Q: The target is a cytotoxin from Thermodesulfobacteriota: MDSKRTKAFKSLFNNLPDNIKESARKQYKVFLENQSHPSLRRKQVGSTRNNRFKVYEVTICMGYRATYFRDEDVYVWFWIGTHDSFDKRY

The starting minibinder is: MDDFDDDDFEDFDVEDFEFSSPEAQEFAEALDEFYDIAQRLGDRELLELYLKVANAYNRAVKNGESPLAELLLFYYLLLLREEIFARRRAAQ

The predicted pose of the binder on its target:
Amino acid sequence: MDSKRTKAFKSLFNNLPDNIKESARKQYKVFLENQSHPSLRRKQVGSTRNNRFKVYEVTICMGYRATYFRDEDVYVWFWIGTHDSFDKRY
Amino acid sequence: MDDFDDDDFEDFDVEDFEFSSPEAQEFAEALDEFYDIAQRLGDRELLELYLKVANAYNRAVKNGESPLAELLLFYYLLLLREEIFARRRAAQ
Repeated sequence: MDSKRTKAFKSLFNNLPDNIKESARKQYKVFLENQSHPSLRRKQVGSTRNNRFKVYEVTICMGYRATYFRDEDVYVWFWIGTHDSFDKRY
Repeated sequence: MDDFDDDDFEDFDVEDFEFSSPEAQEFAEALDEFYDIAQRLGDRELLELYLKVANAYNRAVKNGESPLAELLLFYYLLLLREEIFARRRAAQ
């Protein structure tokens, strides 16, 4: 498994509260051991019509998620942050 | 102690990475370019951009735009929202 993070992900992670960073580190170790582990609640949240590009979400902890896409054997993490409840207000 | 930050991830610049999927290339490049723009905005401009992107996203969903465009606009909103939250925390 080859994991990479975008510039945006690095900045988003660095700006998280310390306890959320710790939860993210724990969940990433779980992901490395078993990408289907139930605590990850991994789900596909988007794809192109040809299914060649897919976005997945995993749970970090209550209220926080992280997303990645896969390109061959490379996992590219591009967003981490709060759950979507904020957007429903608009 | 620093395992997650250094040992578990490799930093990369999207410009220097060649994806096998054209969709992955477009998505990753667009998000990092957008992030760079958002980082340079003042607080008022950031909120204004959020509203503009929210309107564009709603139109794209309503009109049945391409799934890639919908995904991009959605994550533009999520990037902006997290930046707004981060600035609010820093102001405390």

A: All structures and effects described here come from computation, not from experiment.

Q: Does tryptophan in place of the binder's Phe4 favour binding or disfavour it?

A: Neither, the predictions suggest. In the binder's opening loop, Phe4 rests against the target's Phe13, Ala24 and Tyr28. The larger ring also reaches target Phe9, Ile60 and Trp77, and its backbone hydrogen-bonds to Arg5. These extra contacts bring no clear benefit, so the starting design remains the baseline.

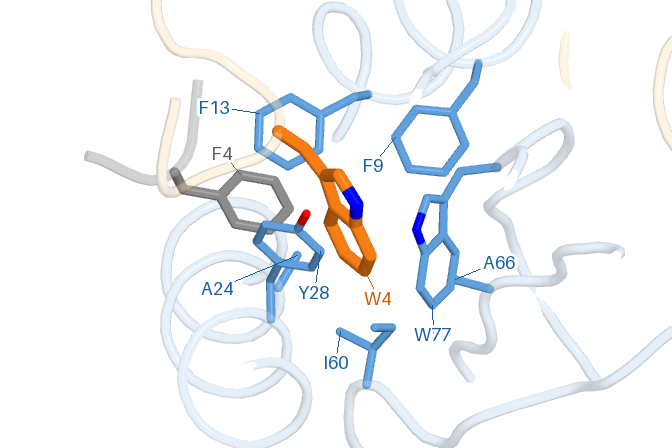
Tryptophan in place of Phe4, old binder overlaid on the new pose, with the old side chain gray, the new orange and target residues including Phe13, Tyr28 and Trp77 blue. Only one of the repeated predictions is pictured each time, with dashes for its possible hydrogen bonds; the text goes by what most predictions agree on, which may be fewer bonds.

Q: What happens to binding with tyrosine in place of Asp11, glutamine in place of Glu23 and serine in place of Arg81?

A: It is predicted to fall. Each swap removes salt bridges to the target: loop residue 11 to Arg5 and Lys10, first-helix residue 23 to Arg52, and third-helix residue 81 to Asp84 and Asp87. Lost charge pairing is a plausible cause, though no single swap can be blamed.

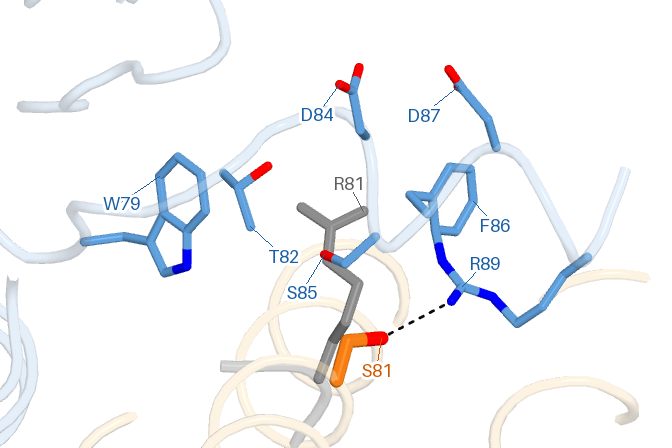
Serine in place of Arg81, near target Thr82, Asp84 and Asp87.

Q: With phenylalanine in place of Glu23, does the binder hold on more tightly?

A: Seemingly not; its predicted grip stays similar. The ring still lies against target Thr48 and Phe53 but gives up the hydrogen bond to Asn50 and the salt bridge to Arg52, which appear dispensable in this setting.

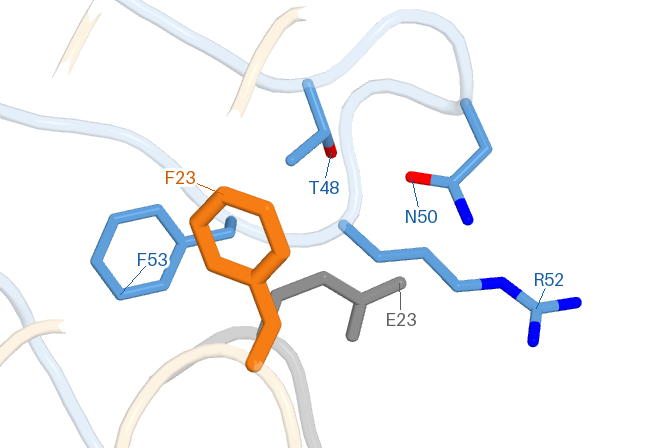
Phenylalanine in place of Glu23, near target Thr48, Asn50, Arg52 and Phe53.

Q: Does isoleucine in place of Phe4 help binding or hinder it?

A: Neither, as modelled. The smaller, branched side chain finds no lasting partner where the ring meets target Phe13, Ala24 and Tyr28. The starting design apparently depends little on that ring.

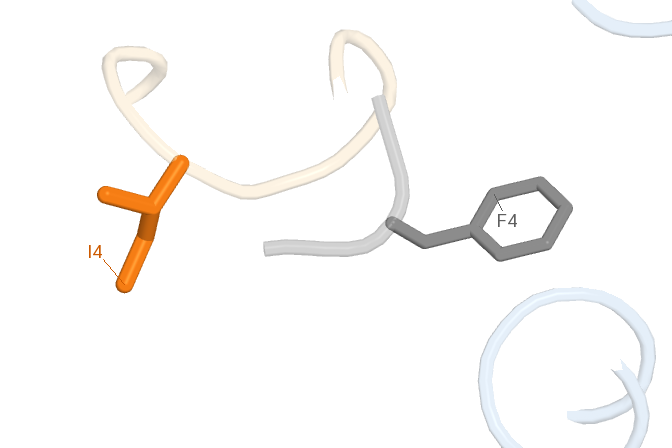
Isoleucine in place of Phe4, with the old binder overlaid on the new pose.

Q: How does binding respond to tyrosine in place of Phe4, valine in place of Phe17 and lysine in place of Glu23?

A: It is expected to stay put. Tyr4 only grazes target Arg25, and Val17, also in the loop, loses the packing against target Lys4 and Val74. Lys23 keeps target Thr48 and Phe53 as neighbours but lacks glutamate's polar links. The contacts do not explain why these losses are tolerated.

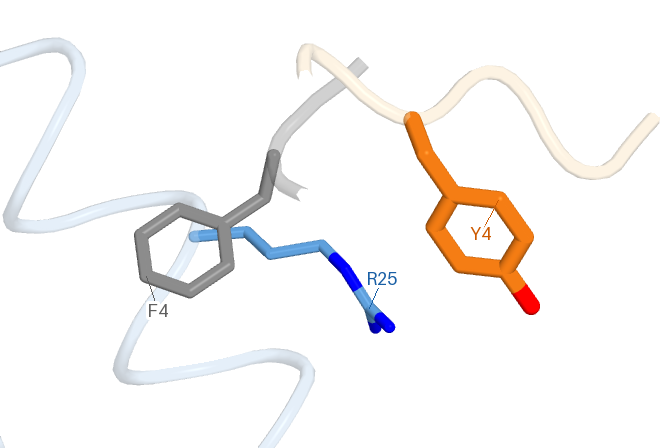
Tyrosine in place of Phe4, near target Arg25, with the old binder overlaid on the new pose.

Q: Does glutamine in place of Glu10 tighten the hold?

A: Apparently not; the computed grip is much the same. This loop swap removes a negative charge near target Asp2, but turns a salt bridge with target Lys4 into a hydrogen bond. The two effects may cancel.

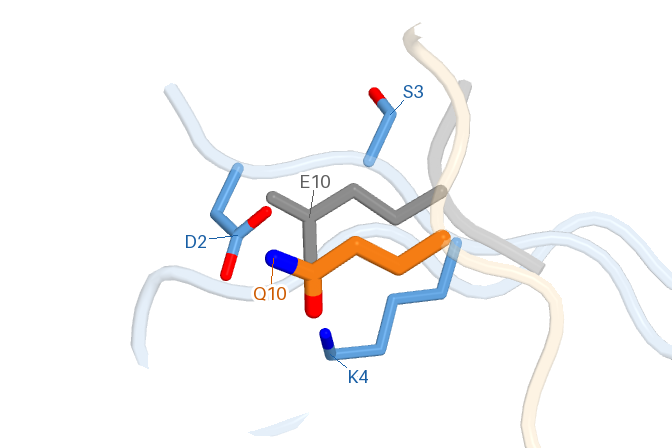
Glutamine in place of Glu10, near target Asp2, Ser3 and Lys4.

Q: Does methionine in place of Leu71 favour binding or disfavour it?

A: It favours predicted binding, and this variant becomes the baseline. From the third helix, both side chains touch target Gly46, Ser47 and Phe53, while only leucine touches Val55. Flexible, unbranched methionine may fit this surface more comfortably, but no added contact accounts for the gain.

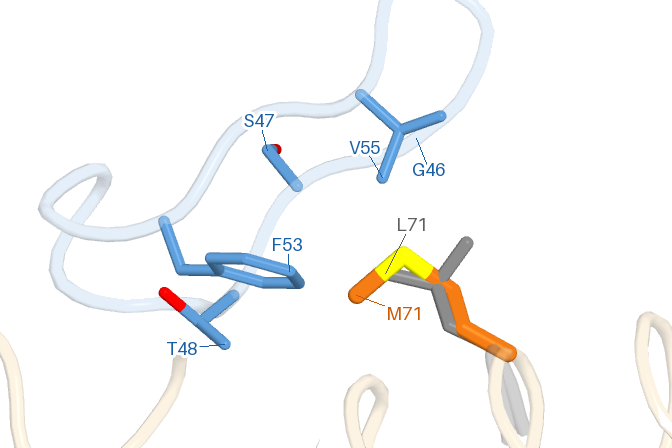
Methionine in place of Leu71, near target Gly46, Ser47, Phe53 and Val55.

Q: What happens with glycine in place of Arg81?

A: Predicted binding goes down. In the baseline, arginine hydrogen-bonds to target Thr82 and pairs with Asp87, whereas glycine makes no stable contact. Losing those links probably matters, and glycine may also destabilise the helix.

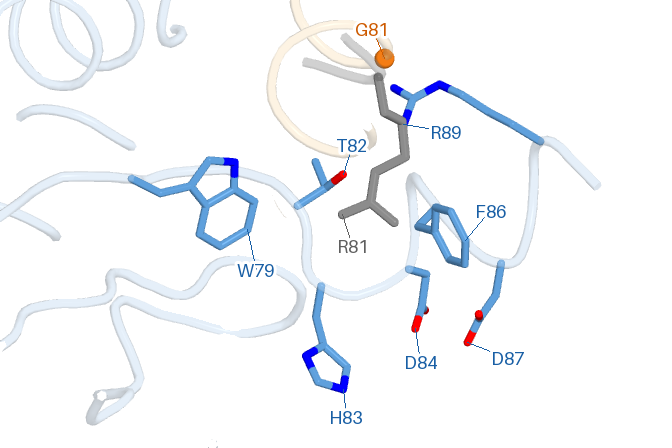
Glycine in place of Arg81, near target Thr82 and Asp87.

Q: Is the grip tighter with threonine in place of Asp11, tyrosine in place of Phe74 and serine in place of Arg81?

A: No, it is predicted to loosen. Thr11 trades salt bridges with target Arg5 and Lys10 for packing and a hydrogen bond to Arg5. Tyr74, in the third helix, gains contact with target Phe86, while Ser81 loses target Thr82 and Asp87. Every step removing Arg81 so far fares worse, which suggests a shared cause.

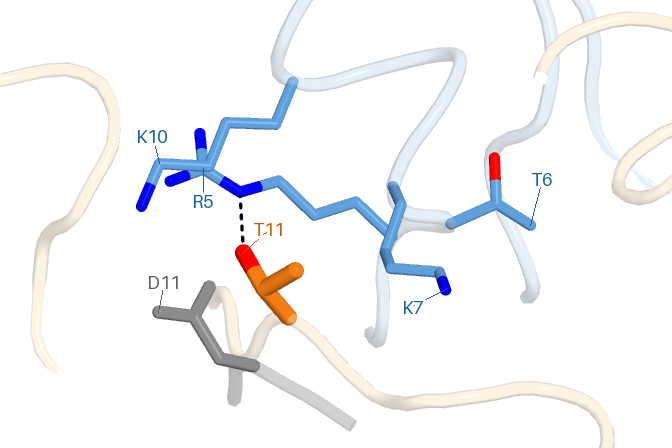
Threonine in place of Asp11, near target Arg5, Lys7 and Lys10.

Q: Do glutamate in place of Pro67, serine in place of Phe74 and alanine in place of Leu79 favour binding or disfavour it?

A: They strongly disfavour it in the prediction, which yields no reliable bound arrangement. In the baseline, Pro67 sits against target Thr48 and Arg49, Phe74 brushes target Asp87, and Leu79 meets target Leu12 and Trp79. Stripping nonpolar surface from the third helix may be responsible, but there are no trustworthy new contacts to examine.

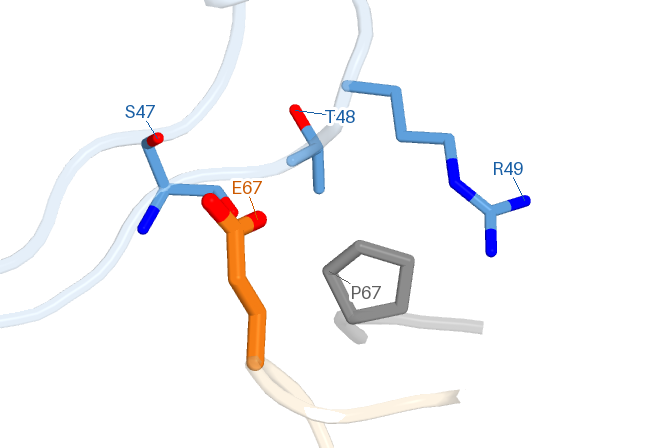
Glutamate in place of Pro67, near target Ser47, Thr48 and Arg49, with the variant overlaid on the earlier pose.

Q: What does glutamate in place of Phe85 do to binding?

A: It lowers it, as computed. Late in the third helix, phenylalanine leans on target Thr82, which glutamate hardly reaches. The binder's Arg81 also loses its hydrogen bond to that threonine's backbone, so the ring may help organise this patch.

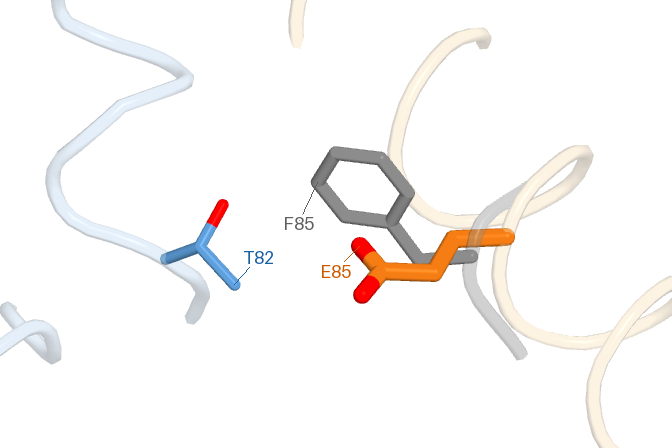
Glutamate in place of Phe85, near target Thr82.

Q: Does the binder hold more tightly with tryptophan in place of Phe4, serine in place of Asp6 and isoleucine in place of Ala24?

A: Yes, according to the predictions, and all three join Met71 in the baseline. Trp4 extends beyond target Phe13 and Tyr28 into a hydrophobic pocket including Ile60, Ala66 and Trp77. Ser6 exchanges a salt bridge with target Arg5 for a backbone hydrogen bond. In the first helix, Ile24 keeps target Phe53 and Phe69 and adds Asp71. Tryptophan alone is neutral in the starting design, so credit belongs to the step as a whole.

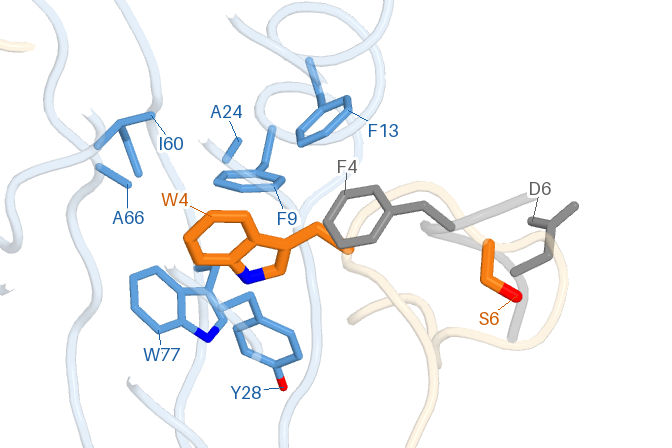
Tryptophan in place of Phe4 and serine in place of Asp6, with target Phe13, Tyr28 and Trp77 and the old binder overlaid on the new pose.

Q: Does valine in place of the binder's Phe9 help or hinder?

A: It greatly hinders predicted binding. This loop ring spans target Ser3, Lys4, Arg5 and Tyr28, and valine retains only the last two. Binder Ser6 also loses its backbone bond to target Arg5, suggesting that the broad ring helps seat the surrounding loop.

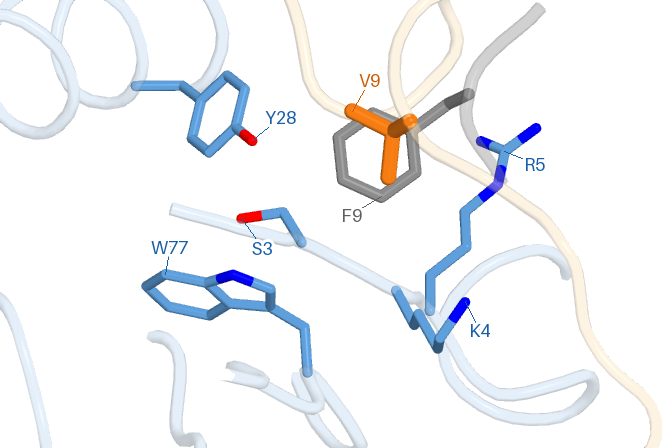
Valine in place of binder Phe9, near target Ser3, Lys4, Arg5 and Tyr28.

Q: What happens with glutamine in place of Phe17, leucine in place of Ile24 and valine in place of Leu78?

A: Modelled binding drops sharply. Gln17 offers a hydrogen bond to target Lys4 where the ring covers Lys4, Asp71 and Val74. In the third helix, Val78 keeps target Trp79 but loses Phe86. Leu24 has the same partners as isoleucine, so reduced packing at 17 and 78 is a reasonable suspect, although neither is isolated and an earlier step tolerates valine at 17.

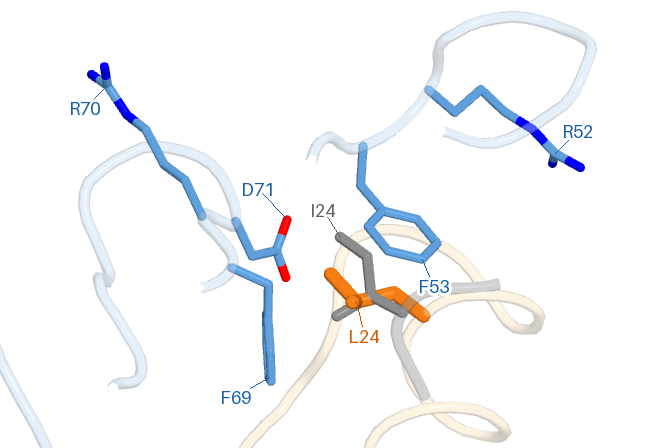
Leucine in place of Ile24, near target Phe53, Phe69 and Asp71.

Q: Does leucine in place of Trp4 give a firmer hold?

A: Seemingly not; the predicted grip loosens. Leucine keeps the backbone bond to target Arg5 and touches Phe13 and Arg25, but leaves the rest of the pocket. Neighbouring binder Asp5 loses its salt bridge to target Arg25. Since position 4 tolerates change in the starting design, tryptophan's value seems to depend on the other swaps now present.

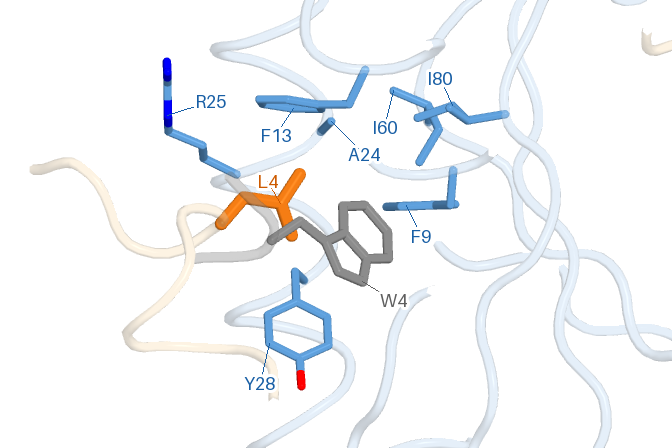
Leucine in place of Trp4, near target Phe13, Arg25, Tyr28 and Ile60.

Q: Do methionine in place of Asp5, arginine in place of Tyr75 and tyrosine in place of Leu77 favour binding or disfavour it?

A: They are predicted to disfavour it. Met5 stays on target Phe13 but cannot form the salt bridge with Arg25. In the third helix, Tyr75 covers target Val55, Thr67, Phe78 and Trp79, while arginine keeps only Phe78; either residue at 77 touches target Phe86. A charge probably suits the largely nonpolar patch around 75 poorly, though the swaps are not separated.

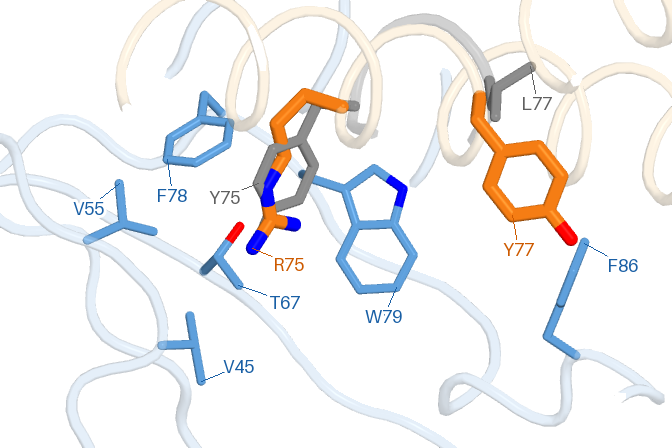
Arginine in place of Tyr75 and tyrosine in place of Leu77, near target Val55, Phe78, Trp79 and Phe86.

Q: What becomes of binding with glycine in place of Asp7, isoleucine in place of Leu77 and tryptophan in place of Glu82?

A: It is expected to fall steeply. Gly7 loses a faint loop contact with target Arg5, Ile77 no longer reaches target Phe86, and Trp82 meets target Leu12 just as glutamate does. A floppier loop or awkward bulk in the third helix could contribute, but these modest contact changes do not explain so large a fall.

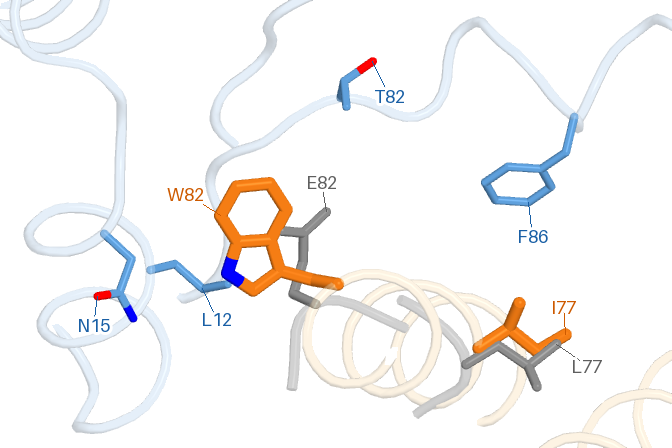
Tryptophan in place of Glu82 and isoleucine in place of Leu77, near target Leu12, Asn15, Thr82 and Phe86.

Q: Does tyrosine in place of Glu23 make the binder cling more tightly?

A: No, its modelled grip is far looser. Glutamate lies against target Thr48 and Arg52 and hydrogen-bonds to Asn50, whereas tyrosine merely skims Thr48, Asn50 and Phe53. Binder Ser21 also lets go of target Arg52. Phenylalanine is tolerated here in the starting design, so the trouble may lie in the hydroxyl or the changed baseline.

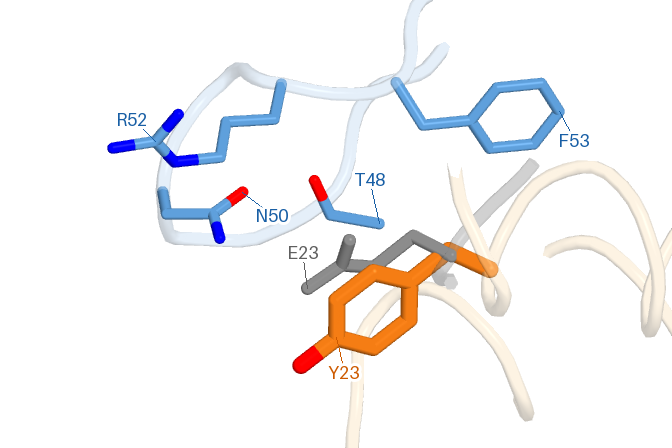
Tyrosine in place of Glu23, near target Thr48, Asn50, Arg52 and Phe53.

Q: Does serine in place of Ile24 favour binding or disfavour it?

A: Neither, by prediction, and the baseline stands. Serine still touches target Phe53 and Phe69 and replaces packing against Asp71 with a hydrogen bond. Isoleucine's bulk therefore seems unnecessary here.

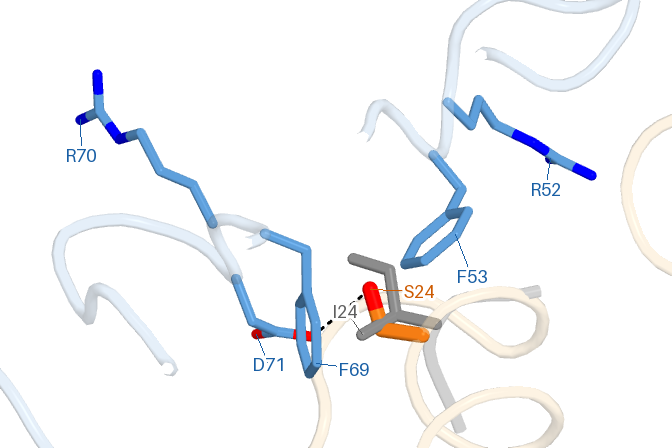
Serine in place of Ile24, near target Phe53, Phe69 and Asp71.

Q: Which design comes out best overall?

A: The one carrying Trp4, Ser6, Ile24 and Met71, which has a confidently modelled interface and is predicted to bind better than the start: MDDWDSDDFEDFDVEDFEFSSPEIQEFAEALDEFYDIAQRLGDRELLELYLKVANAYNRAVKNGESPLAEMLLFYYLLLLREEIFARRRAAQ

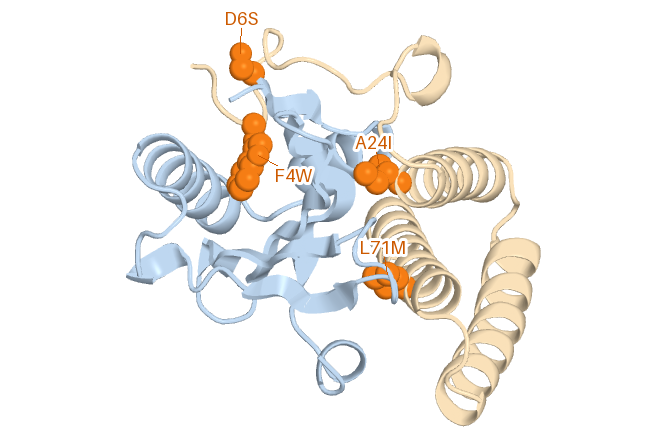
The final complex, with the target pale blue, the binder pale orange and side chains that differ from the start as orange spheres.

Q: What does this target want from a binder?

A: In the opening loop, the predictions favour large aromatic side chains: binder Phe9 across target Ser3 to Arg5 and, in the final setting, Trp4 in the pocket lined by target Phe13, Tyr28 and Trp77. Acidic binder residues 5 and 11 pair with basic target residues, though their contributions are not isolated.

Along the third helix, they favour methionine at 71, phenylalanine over glutamate at 85, and arginine at 81 within reach of target Thr82. Binder Tyr75, Leu77, Leu78 and Leu79 cover the hydrophobic surface around target Leu12, Phe78, Trp79 and Phe86, and the combined swaps that disturb them all lower predicted binding.

There is latitude at binder position 10, which accepts glutamine, and at 24, which accepts serine or isoleucine. The predictions argue against shrinking the binder's Trp4 or Phe9, removing Arg81, putting tyrosine at 23, or making the third helix's nonpolar face smaller or charged.